# Mutating a minibinder against a universal stress protein

Our target was a universal stress protein from Nitrospirota.

Target sequence: MAKNICPTPGFEKLLAATDGSEFSRAALNEAVEIAKACSSKLYVLSVIEINPEYEALLPDITEKAEKELGKHLDAVKAKAKKQGVDCEIIIHQGEDPYEYIISEAKKKKVKMIIMGSHGRTGLKRLMMGSTASRVIGHAPCQVLVVPIKAKK

Starting binder: SLTPEEEREVREVARRNARFIKRLFEERGYEDVEVRLRFRPAKFVPESERRHAYLAILIVVYNVLVN

The predicted pose of the binder on its target:
Amino acid sequence: MAKNICPTPGFEKLLAATDGSEFSRAALNEAVEIAKACSSKLYVLSVIEINPEYEALLPDITEKAEKELGKHLDAVKAKAKKQGVDCEIIIHQGEDPYEYIISEAKKKKVKMIIMGSHGRTGLKRLMMGSTASRVIGHAPCQVLVVPIKAKK
Amino acid sequence: SLTPEEEREVREVARRNARFIKRLFEERGYEDVEVRLRFRPAKFVPESERRHAYLAILIVVYNVLVN
């Protein structure tokens, strides 16, 4: 049903940032829905955070995390394809996820960054996570922040 | 920096986009949807992209789960 005419400019290219957690799942779902409604090119970006202390103590932890993230992102791409959404996966490793989010948004000339209010460590109920706050402060484009649903 | 007219255009585009997003959430059954707008200074964006730099959308979506 064509009730919502997608406005232009504004939704031609989207970047959804995810850390693979359930906290970012709502943002990914919304990114796919917007891309479907607007026939957008969707980039899904994940940054694998590197913690040198854990990597030194548990050498396989990064490899295991990469494998699980790969499975998740493959599923996201397959779901987007079923819905007719042109989706491309981007994976980086680094210490500061926001820098990669900003860099890719500039490189791809996206019109909107879509992300959750919290990431893997954002179990607190109050505040926007540090990654989201930094993205909002530095983004070269619009930012859509999708909160975590609360259950009763 | 943006002229007053350019600033009005940027704000109008942001409001239009916010209304579209609100309607998309409402159509999927979300209740009490609010899309809030926050605008950023241009100092973080190259001059060629300064129209977008005056715009950052901060969206807070209120969801109520119905039993």
């Amino acid at each position: 049903m064509a009730k919502n005419i997608c406005p232009t400019p504004g939704f031609e290219k989207l970047l959804a940032a995810t850390d693979g957690s359930e906290f970012s799942r709502a943002a990914l779902n919304e990114a796919v829905e917007i891309a479907k409604a607007c026939s957008s090119k969707l980039y899904v970006l994940s940054v694998i955070e590197i913690n040198p202390e854990y990597e030194a103590l548990l050498p396989d932890i990064t490899e295991k995390a990469e494998k699980e993230l790969g499975k998740h992102l493959d599923a996201v791409k397959a779901k987007a394809k079923k819905q007719g959404v042109d989706c491309e996966i981007i994976i980086h490793q680094g210490e500061d996820p926001y820098e990669y989010i900003i860099s890719e948004a500039k490189k791809k000339k996206v019109k909107m960054i879509i992300m959750g209010s919290h990431g893997r460590t954002g179990l607190k109920r109050l505040m926007m996570g540090s990654t989201a706050s930094r993205v909002i402060g530095h983004a070269p484009c619009q930012v859509l922040v999708v909160p975590i649903k609360a259950k009763k | 920096s943006l002229t007053p007219e350019e600033e009005r255009e940027v704000r109008e585009v942001a409001r239009r986009n916010a209304r579209f997003i609100k309607r998309l959430f409402e159509e999927r059954g979300y209740e009490d949807v609010e899309v809030r707008l926050r605008f950023r200074p241009a100092k973080f964006v190259p001059e060629s992209e300064r129209r977008h730099a005056y715009l950052a959308i901060l969206i807070v979506v209120y969801n109520v789960l119905v039993n």

Every structure and outcome here was predicted by computer; none was measured.

## Methionine in place of Arg40

We began on the binder's first strand, with methionine in place of Arg40. The arginine hydrogen-bonded to the backbone of target Ile136 and Gly137. Relative to the starting design, our first incumbent, the mutation seemed to leave predicted complex formation unaffected.

Methionine only grazed Ile136, while binder Leu55 picked up target Ala139, perhaps offsetting the lost bonds.

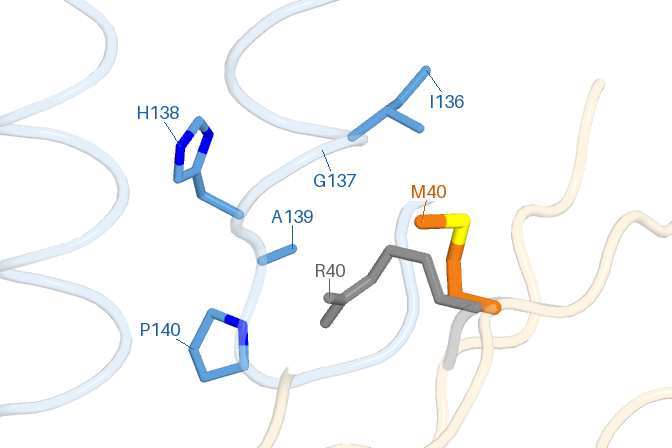
Methionine (orange) in place of binder Arg40 (gray), with target Ile136 through Pro140 in blue. Each close-up shows one of several predicted models, with close polar atoms joined by dashes; the text follows the consensus of the predictions, so the two can differ.

## Phenylalanine in place of Leu65

Next came phenylalanine in place of Leu65, in the binder's tail, which rested against target Ala150 and Lys151. The binder was predicted to hold on about as tightly as the incumbent.

The ring found no lasting partner, so those tail contacts probably contributed little.

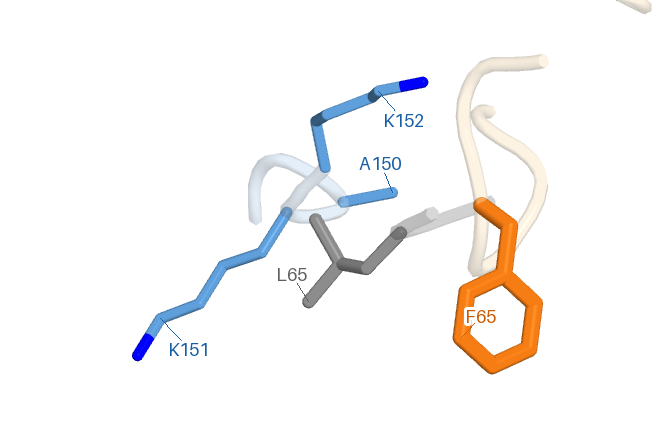
Phenylalanine in place of binder Leu65, near target Ala150, Lys151 and Lys152.

## Phenylalanine in place of Arg40

Back at the binder arginine that bonded to target Ile136 and Gly137, we had phenylalanine in place of Arg40. The modelled interaction was essentially unaffected.

The ring lay against Ile136, and binder Phe44 and Val45 reached target His138. Packing may have made up for hydrogen bonding.

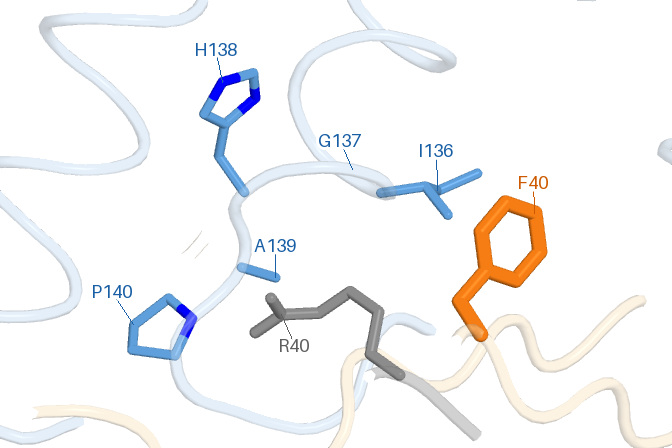
Phenylalanine in place of binder Arg40, beside target Ile136 through Pro140.

## Tyrosines in place of Asn17 and Ile57

This variant put tyrosines in place of Asn17, on the binder's helix, and Ile57, on its second strand. The asparagine touched target Phe11 and hydrogen-bonded to Gln142; the isoleucine brushed target Gln142 and Val143. Think of the pair as a predicted downgrade to binding.

Tyr17 spread across target Pro7, Gly10, Phe11, Met112 and Gln142 without the hydrogen bond, and Tyr57 hardly reached the target. Binder Arg16 also lost its bonds to the target backbone. Bulk may have displaced polar contacts, but we couldn't blame either mutation alone.

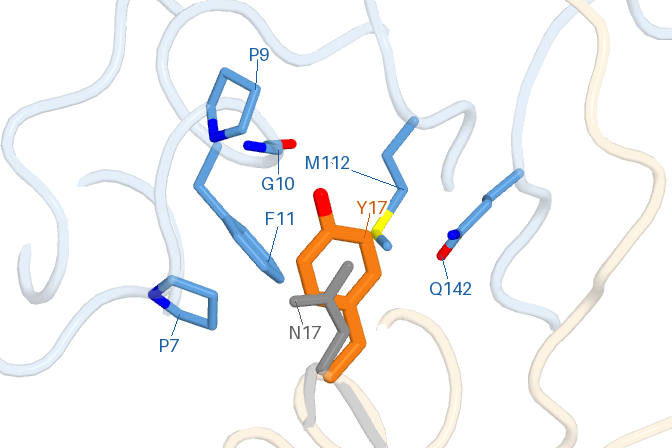
Tyrosine in place of binder Asn17, among target Pro7, Phe11, Met112 and Gln142.

## Leucine in place of Arg28

Farther along the binder's helix came leucine in place of Arg28, which made a salt bridge with target Glu30 and leaned on Glu33. Relative to the incumbent, the mutation seemed to favor predicted complex formation, and we carried it forward.

Leucine kept the Glu33 contact, while binder Ile21, Tyr30 and Ile59 met target Ile34, Glu30 and Val145, respectively. A shorter, helix-friendly side chain may have let its neighbors settle in, outweighing the salt bridge.

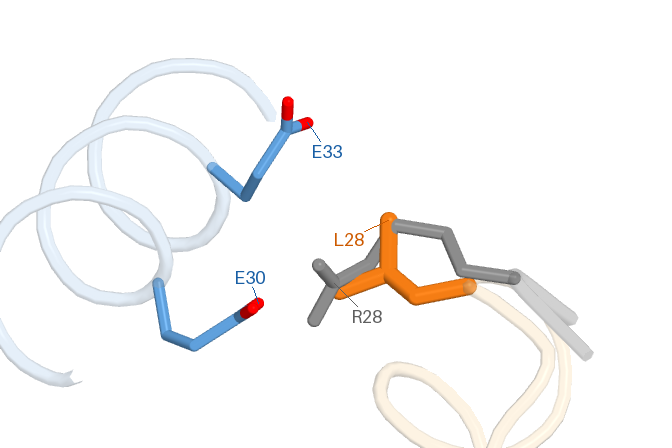
Leucine in place of binder Arg28, beside target Glu30 and Glu33.

## Aspartate in place of Asn17, methionine in place of Ile21

The binder's helix then received aspartate in place of Asn17 and methionine in place of Ile21. Both old residues touched target Phe11; the asparagine also reached Gln142, and the isoleucine Ile34 and Leu144. The binder was expected to grip about as tightly as the incumbent, which stayed.

Aspartate kept the Gln142 hydrogen bond and added a salt bridge to target Lys111, and methionine added target Met112. Bonds lost by binder Arg16 and Tyr62 may have cancelled those gains.

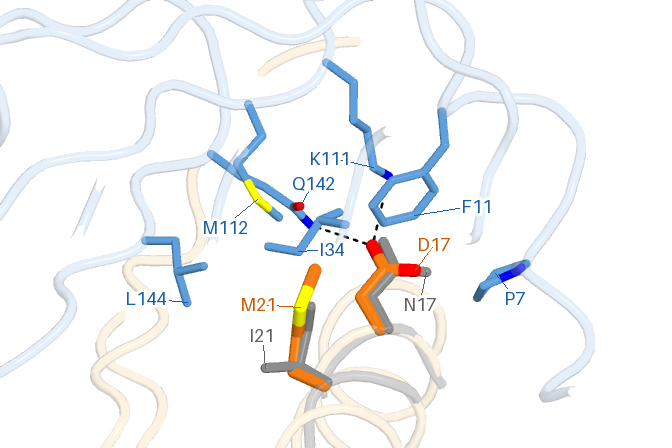
Aspartate and methionine in place of binder Asn17 and Ile21, with target Phe11, Lys111, Met112 and Gln142.

## Tyrosine in place of Leu58

What about tyrosine in place of Leu58? This residue of the binder's second strand paired its backbone with target Val143 and Val145, and its side chain sat on Leu144. The computed interaction was about the same, so leucine stayed.

Tyrosine preserved all that, reached target Met112 and hydrogen-bonded to Gln142. The contacts didn't explain why no gain followed.

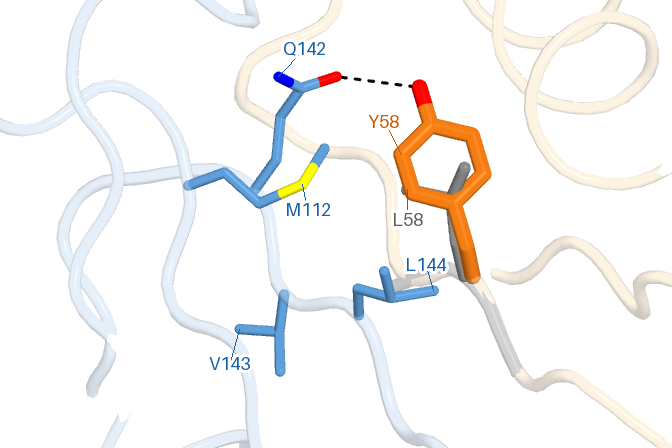
Tyrosine in place of binder Leu58, with target Met112, Gln142 and Leu144.

## Leucine in place of Asn17, phenylalanine in place of Tyr62

Here the binder had leucine in place of Asn17, the partner of target Phe11 and Gln142, and phenylalanine in place of Tyr62, a second-strand residue that hydrogen-bonded to the backbone of target Pro147, Ile148 and Lys149. Think of this as a large downgrade to predicted binding.

Leucine retained only Phe11, and phenylalanine just skimmed Pro147. Neither side chain can hydrogen-bond, which plausibly mattered, though this variant couldn't separate their effects.

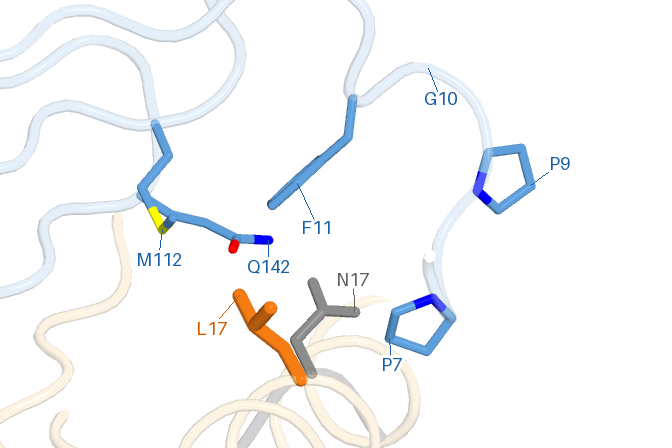
Leucine in place of binder Asn17, near target Pro7, Phe11 and Gln142.

## Leucine in place of Phe25

Then came leucine in place of Phe25, a binder helix residue lying against target Glu30 and Val146. Compared with the incumbent, it seemed to disfavor modelled complex formation.

Leucine kept Glu30 but lost Val146, and binder Tyr30 let go of target Glu30. In this setting, the smaller side chain may have left the packing incomplete.

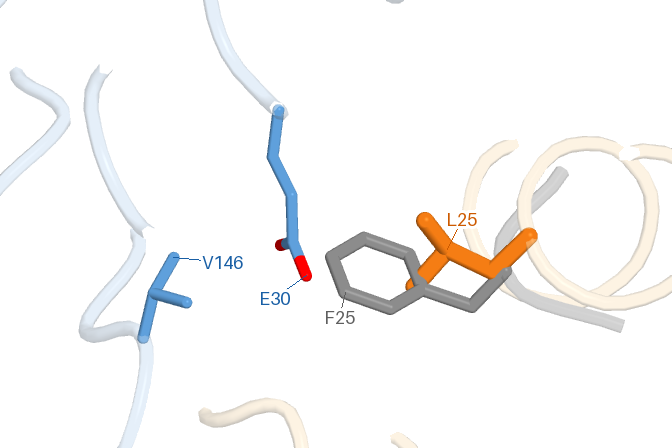
Leucine in place of binder Phe25, with target Glu30 and Val146.

## Proline in place of Ala56, tyrosine in place of Leu58

On the binder's second strand, proline in place of Ala56 joined tyrosine in place of Leu58. Both old backbones bonded to target Val143, and the leucine also engaged Leu144 and Val145. The binder was predicted to hold on more tightly than the incumbent, and both mutations were kept.

The strand pairing survived, proline nestled against target Gln142, and tyrosine again added Met112 and Gln142. Since tyrosine alone had been neutral, proline apparently mattered, by itself or in partnership, perhaps by stiffening the strand.

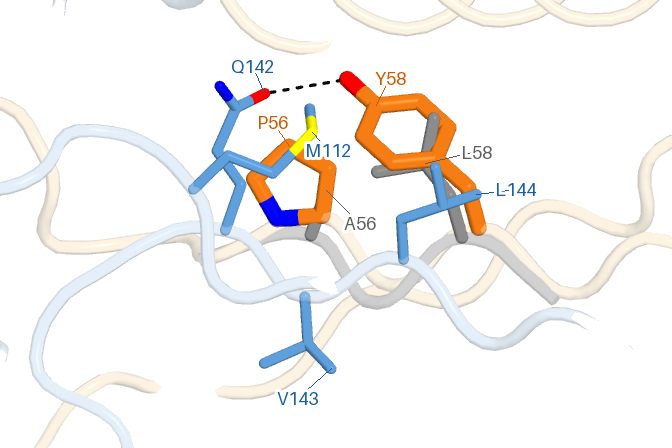
Proline and tyrosine in place of binder Ala56 and Leu58, with target Met112 and Gln142 through Leu144.

## Glutamine in place of Arg40

The next mutation was glutamine in place of binder Arg40, which by then bonded to the backbone of target Ile136 and Ala139. The predicted interaction was unaffected overall, and arginine remained.

Glutamine kept the Ile136 bond, while the binder shifted and traded contacts along its second strand. Position 40 looked tolerant of quite different chemistries.

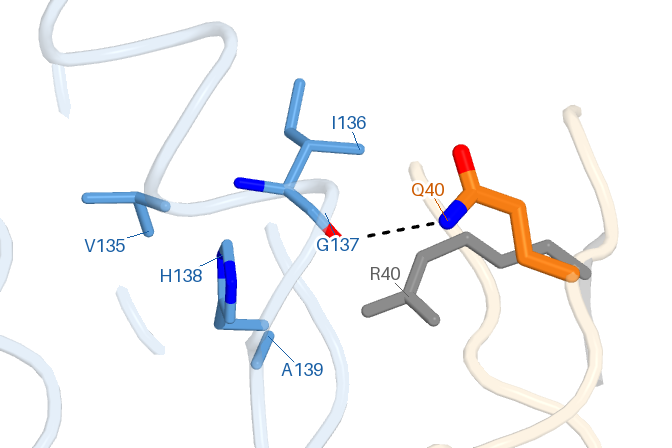
Glutamine in place of binder Arg40, beside target Val135 through Ala139.

## Histidine in place of Asn17, phenylalanine in place of Tyr58

We then had histidine in place of Asn17 and phenylalanine in place of Tyr58, replacing two binder residues that hydrogen-bonded to target Gln142. Think of these as a downgrade to computed binding.

Histidine kept its Gln142 bond and added others to the backbone of target Pro7 and Pro9. Phenylalanine packed as before but lacked the hydroxyl for Gln142, and binder Ile21 slipped off target Phe11. Either the missing hydroxyl or the bulkier histidine could have been responsible.

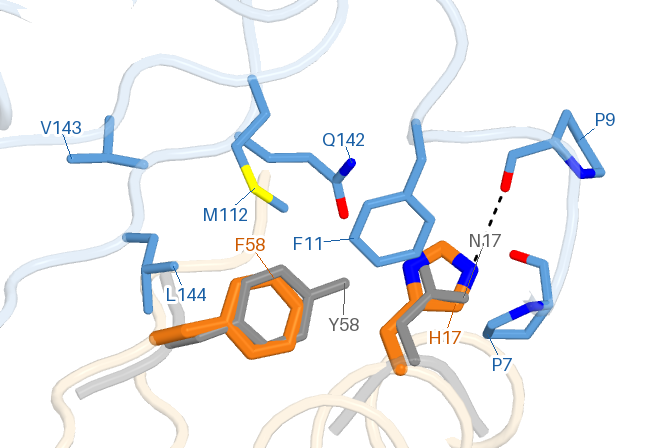
Histidine and phenylalanine in place of binder Asn17 and Tyr58, with target Pro7, Phe11, Met112 and Gln142.

## Leucine in place of Phe25, alongside Pro56 and Tyr58

Leucine in place of binder Phe25 came up again, with the ring still touching target Glu30 and Val146. Relative to this incumbent, it seemed to favor predicted complex formation, and it was adopted.

Leucine again lost Val146, but now made a hydrogen bond involving backbone with Glu30. Binder Phe20, Leu24 and Glu27 gained contacts with target Ile34, Glu33 and Asn4, respectively, although other helix contacts disappeared. Why the reversal? The two strand mutations may have changed how the helix could settle.

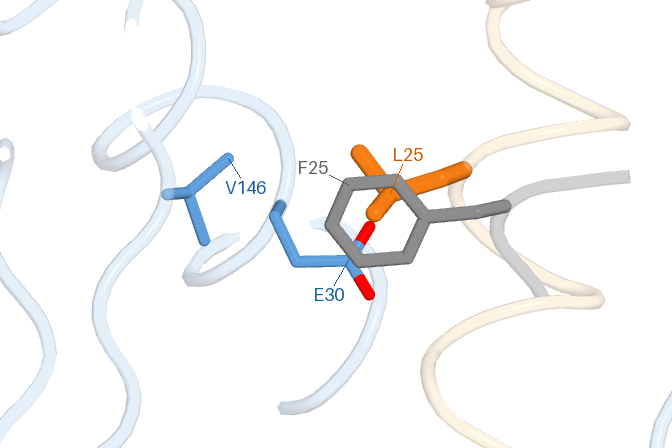
Leucine in place of binder Phe25, shown with target Glu30 and Val146.

## Glycine in place of Val64, lysine in place of Leu65

The binder's tail took glycine in place of Val64 and lysine in place of Leu65, neither of which then had a stable target contact. The expected hold was about as tight as the incumbent's.

The new residues stayed unengaged too, presumably why little changed.

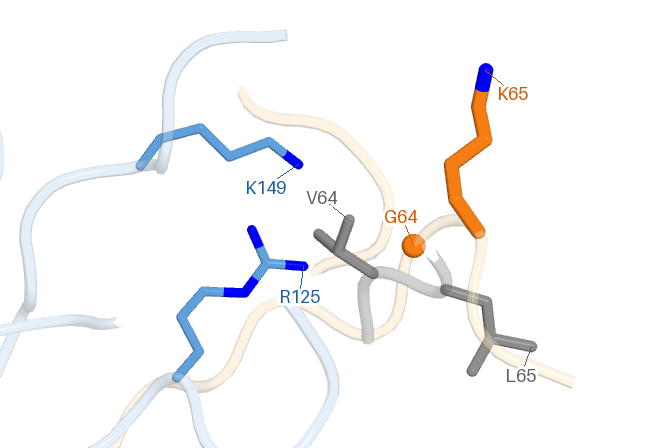
Glycine and lysine in place of binder Val64 and Leu65, with target Arg125 and Lys149.

## Arginines in place of Glu31 and Asn63

In the binder's loops came arginines in place of Glu31, which had a backbone hydrogen bond with target Lys149, and Asn63, which had no regular partner. The modelled interaction suffered.

Neither arginine settled on the target, and binder Tyr30 lost target Ala26. Added positive charge near Lys149 may have been repulsive, though neither mutation was tested alone.

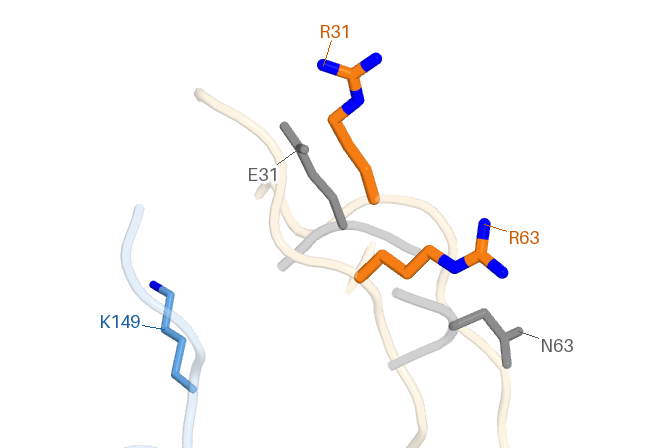
Arginines in place of binder Glu31 and Asn63, with target Lys149.

## Asparagine in place of Phe44

Another binder loop received asparagine in place of Phe44, which had no consistent contact with the target. Think of it as a neutral mutation for predicted binding.

Asparagine made none either, suggesting that this position lay outside the working interface.

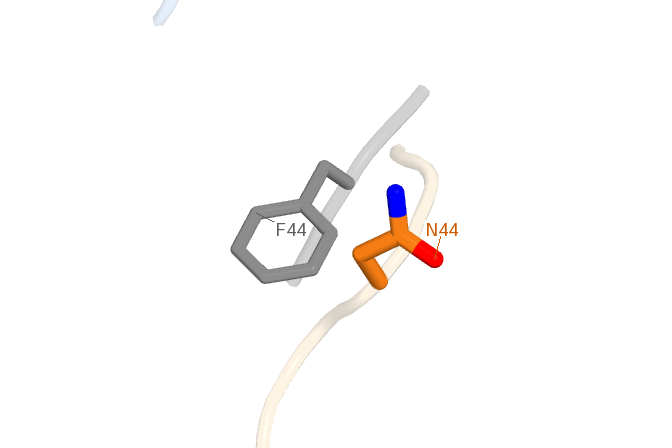
Asparagine in place of binder Phe44, with no target residue close enough to draw.

## Phenylalanine in place of Tyr62

Phenylalanine in place of binder Tyr62 now appeared alone. The tyrosine bonded to the backbone of target Pro147 and touched Lys149. The predicted interaction was much the same, so tyrosine stayed.

The ring lay along target Val146 through Lys149, perhaps trading the bond for packing. That cast suspicion on Leu17 in the earlier pair, although the surrounding binder had since changed.

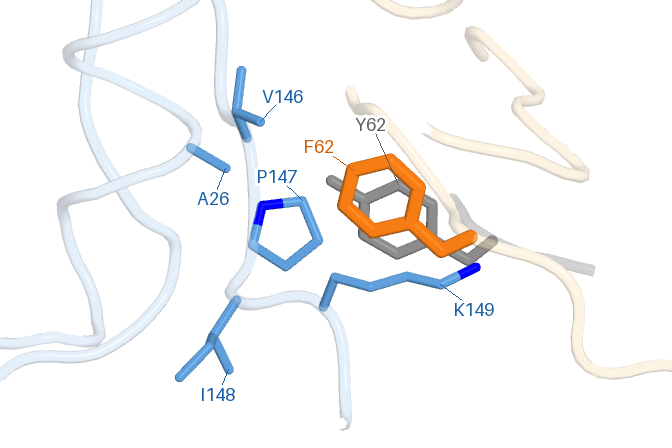
Phenylalanine in place of binder Tyr62, with target Ala26 and Val146 through Lys149.

## What this target wanted

The best design carried leucines in place of Phe25 and Arg28, proline in place of Ala56 and tyrosine in place of Leu58. Its predicted binding was far better than the starting design's, with a confidently modelled interface.

Final binder: SLTPEEEREVREVARRNARFIKRLLEELGYEDVEVRLRFRPAKFVPESERRHAYLPIYIVVYNVLVN

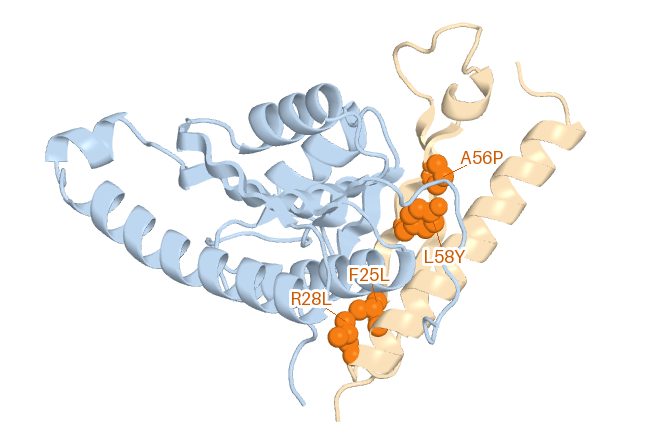
The final complex, with the target pale blue, the binder pale orange and the mutated side chains as orange spheres.

So what did the predictions favor? First, a binder strand whose backbone at positions 56, 58 and 60 paired with target Val143 and Val145. Proline at 56 together with tyrosine at 58 suited the patch around target Gln142, and either tyrosine or phenylalanine served at binder position 62 in the final setting.

Second, they favored a hydrophobic helix face, with binder Phe20, Ile21 and Leu24 covering target Phe11, Ile34 and Leu144. Leucine was preferred to arginine at binder position 28, and to phenylalanine at 25 only once the strand had changed. At 17, small polar side chains fared best: asparagine, or aspartate alongside Met21.

Binder positions 40, 44, 64 and 65 tolerated the changes tried. The predictions argued against bulkier or greasier residues at 17, and against arginines at 31 and 63 together, though each of those warnings came from paired mutations.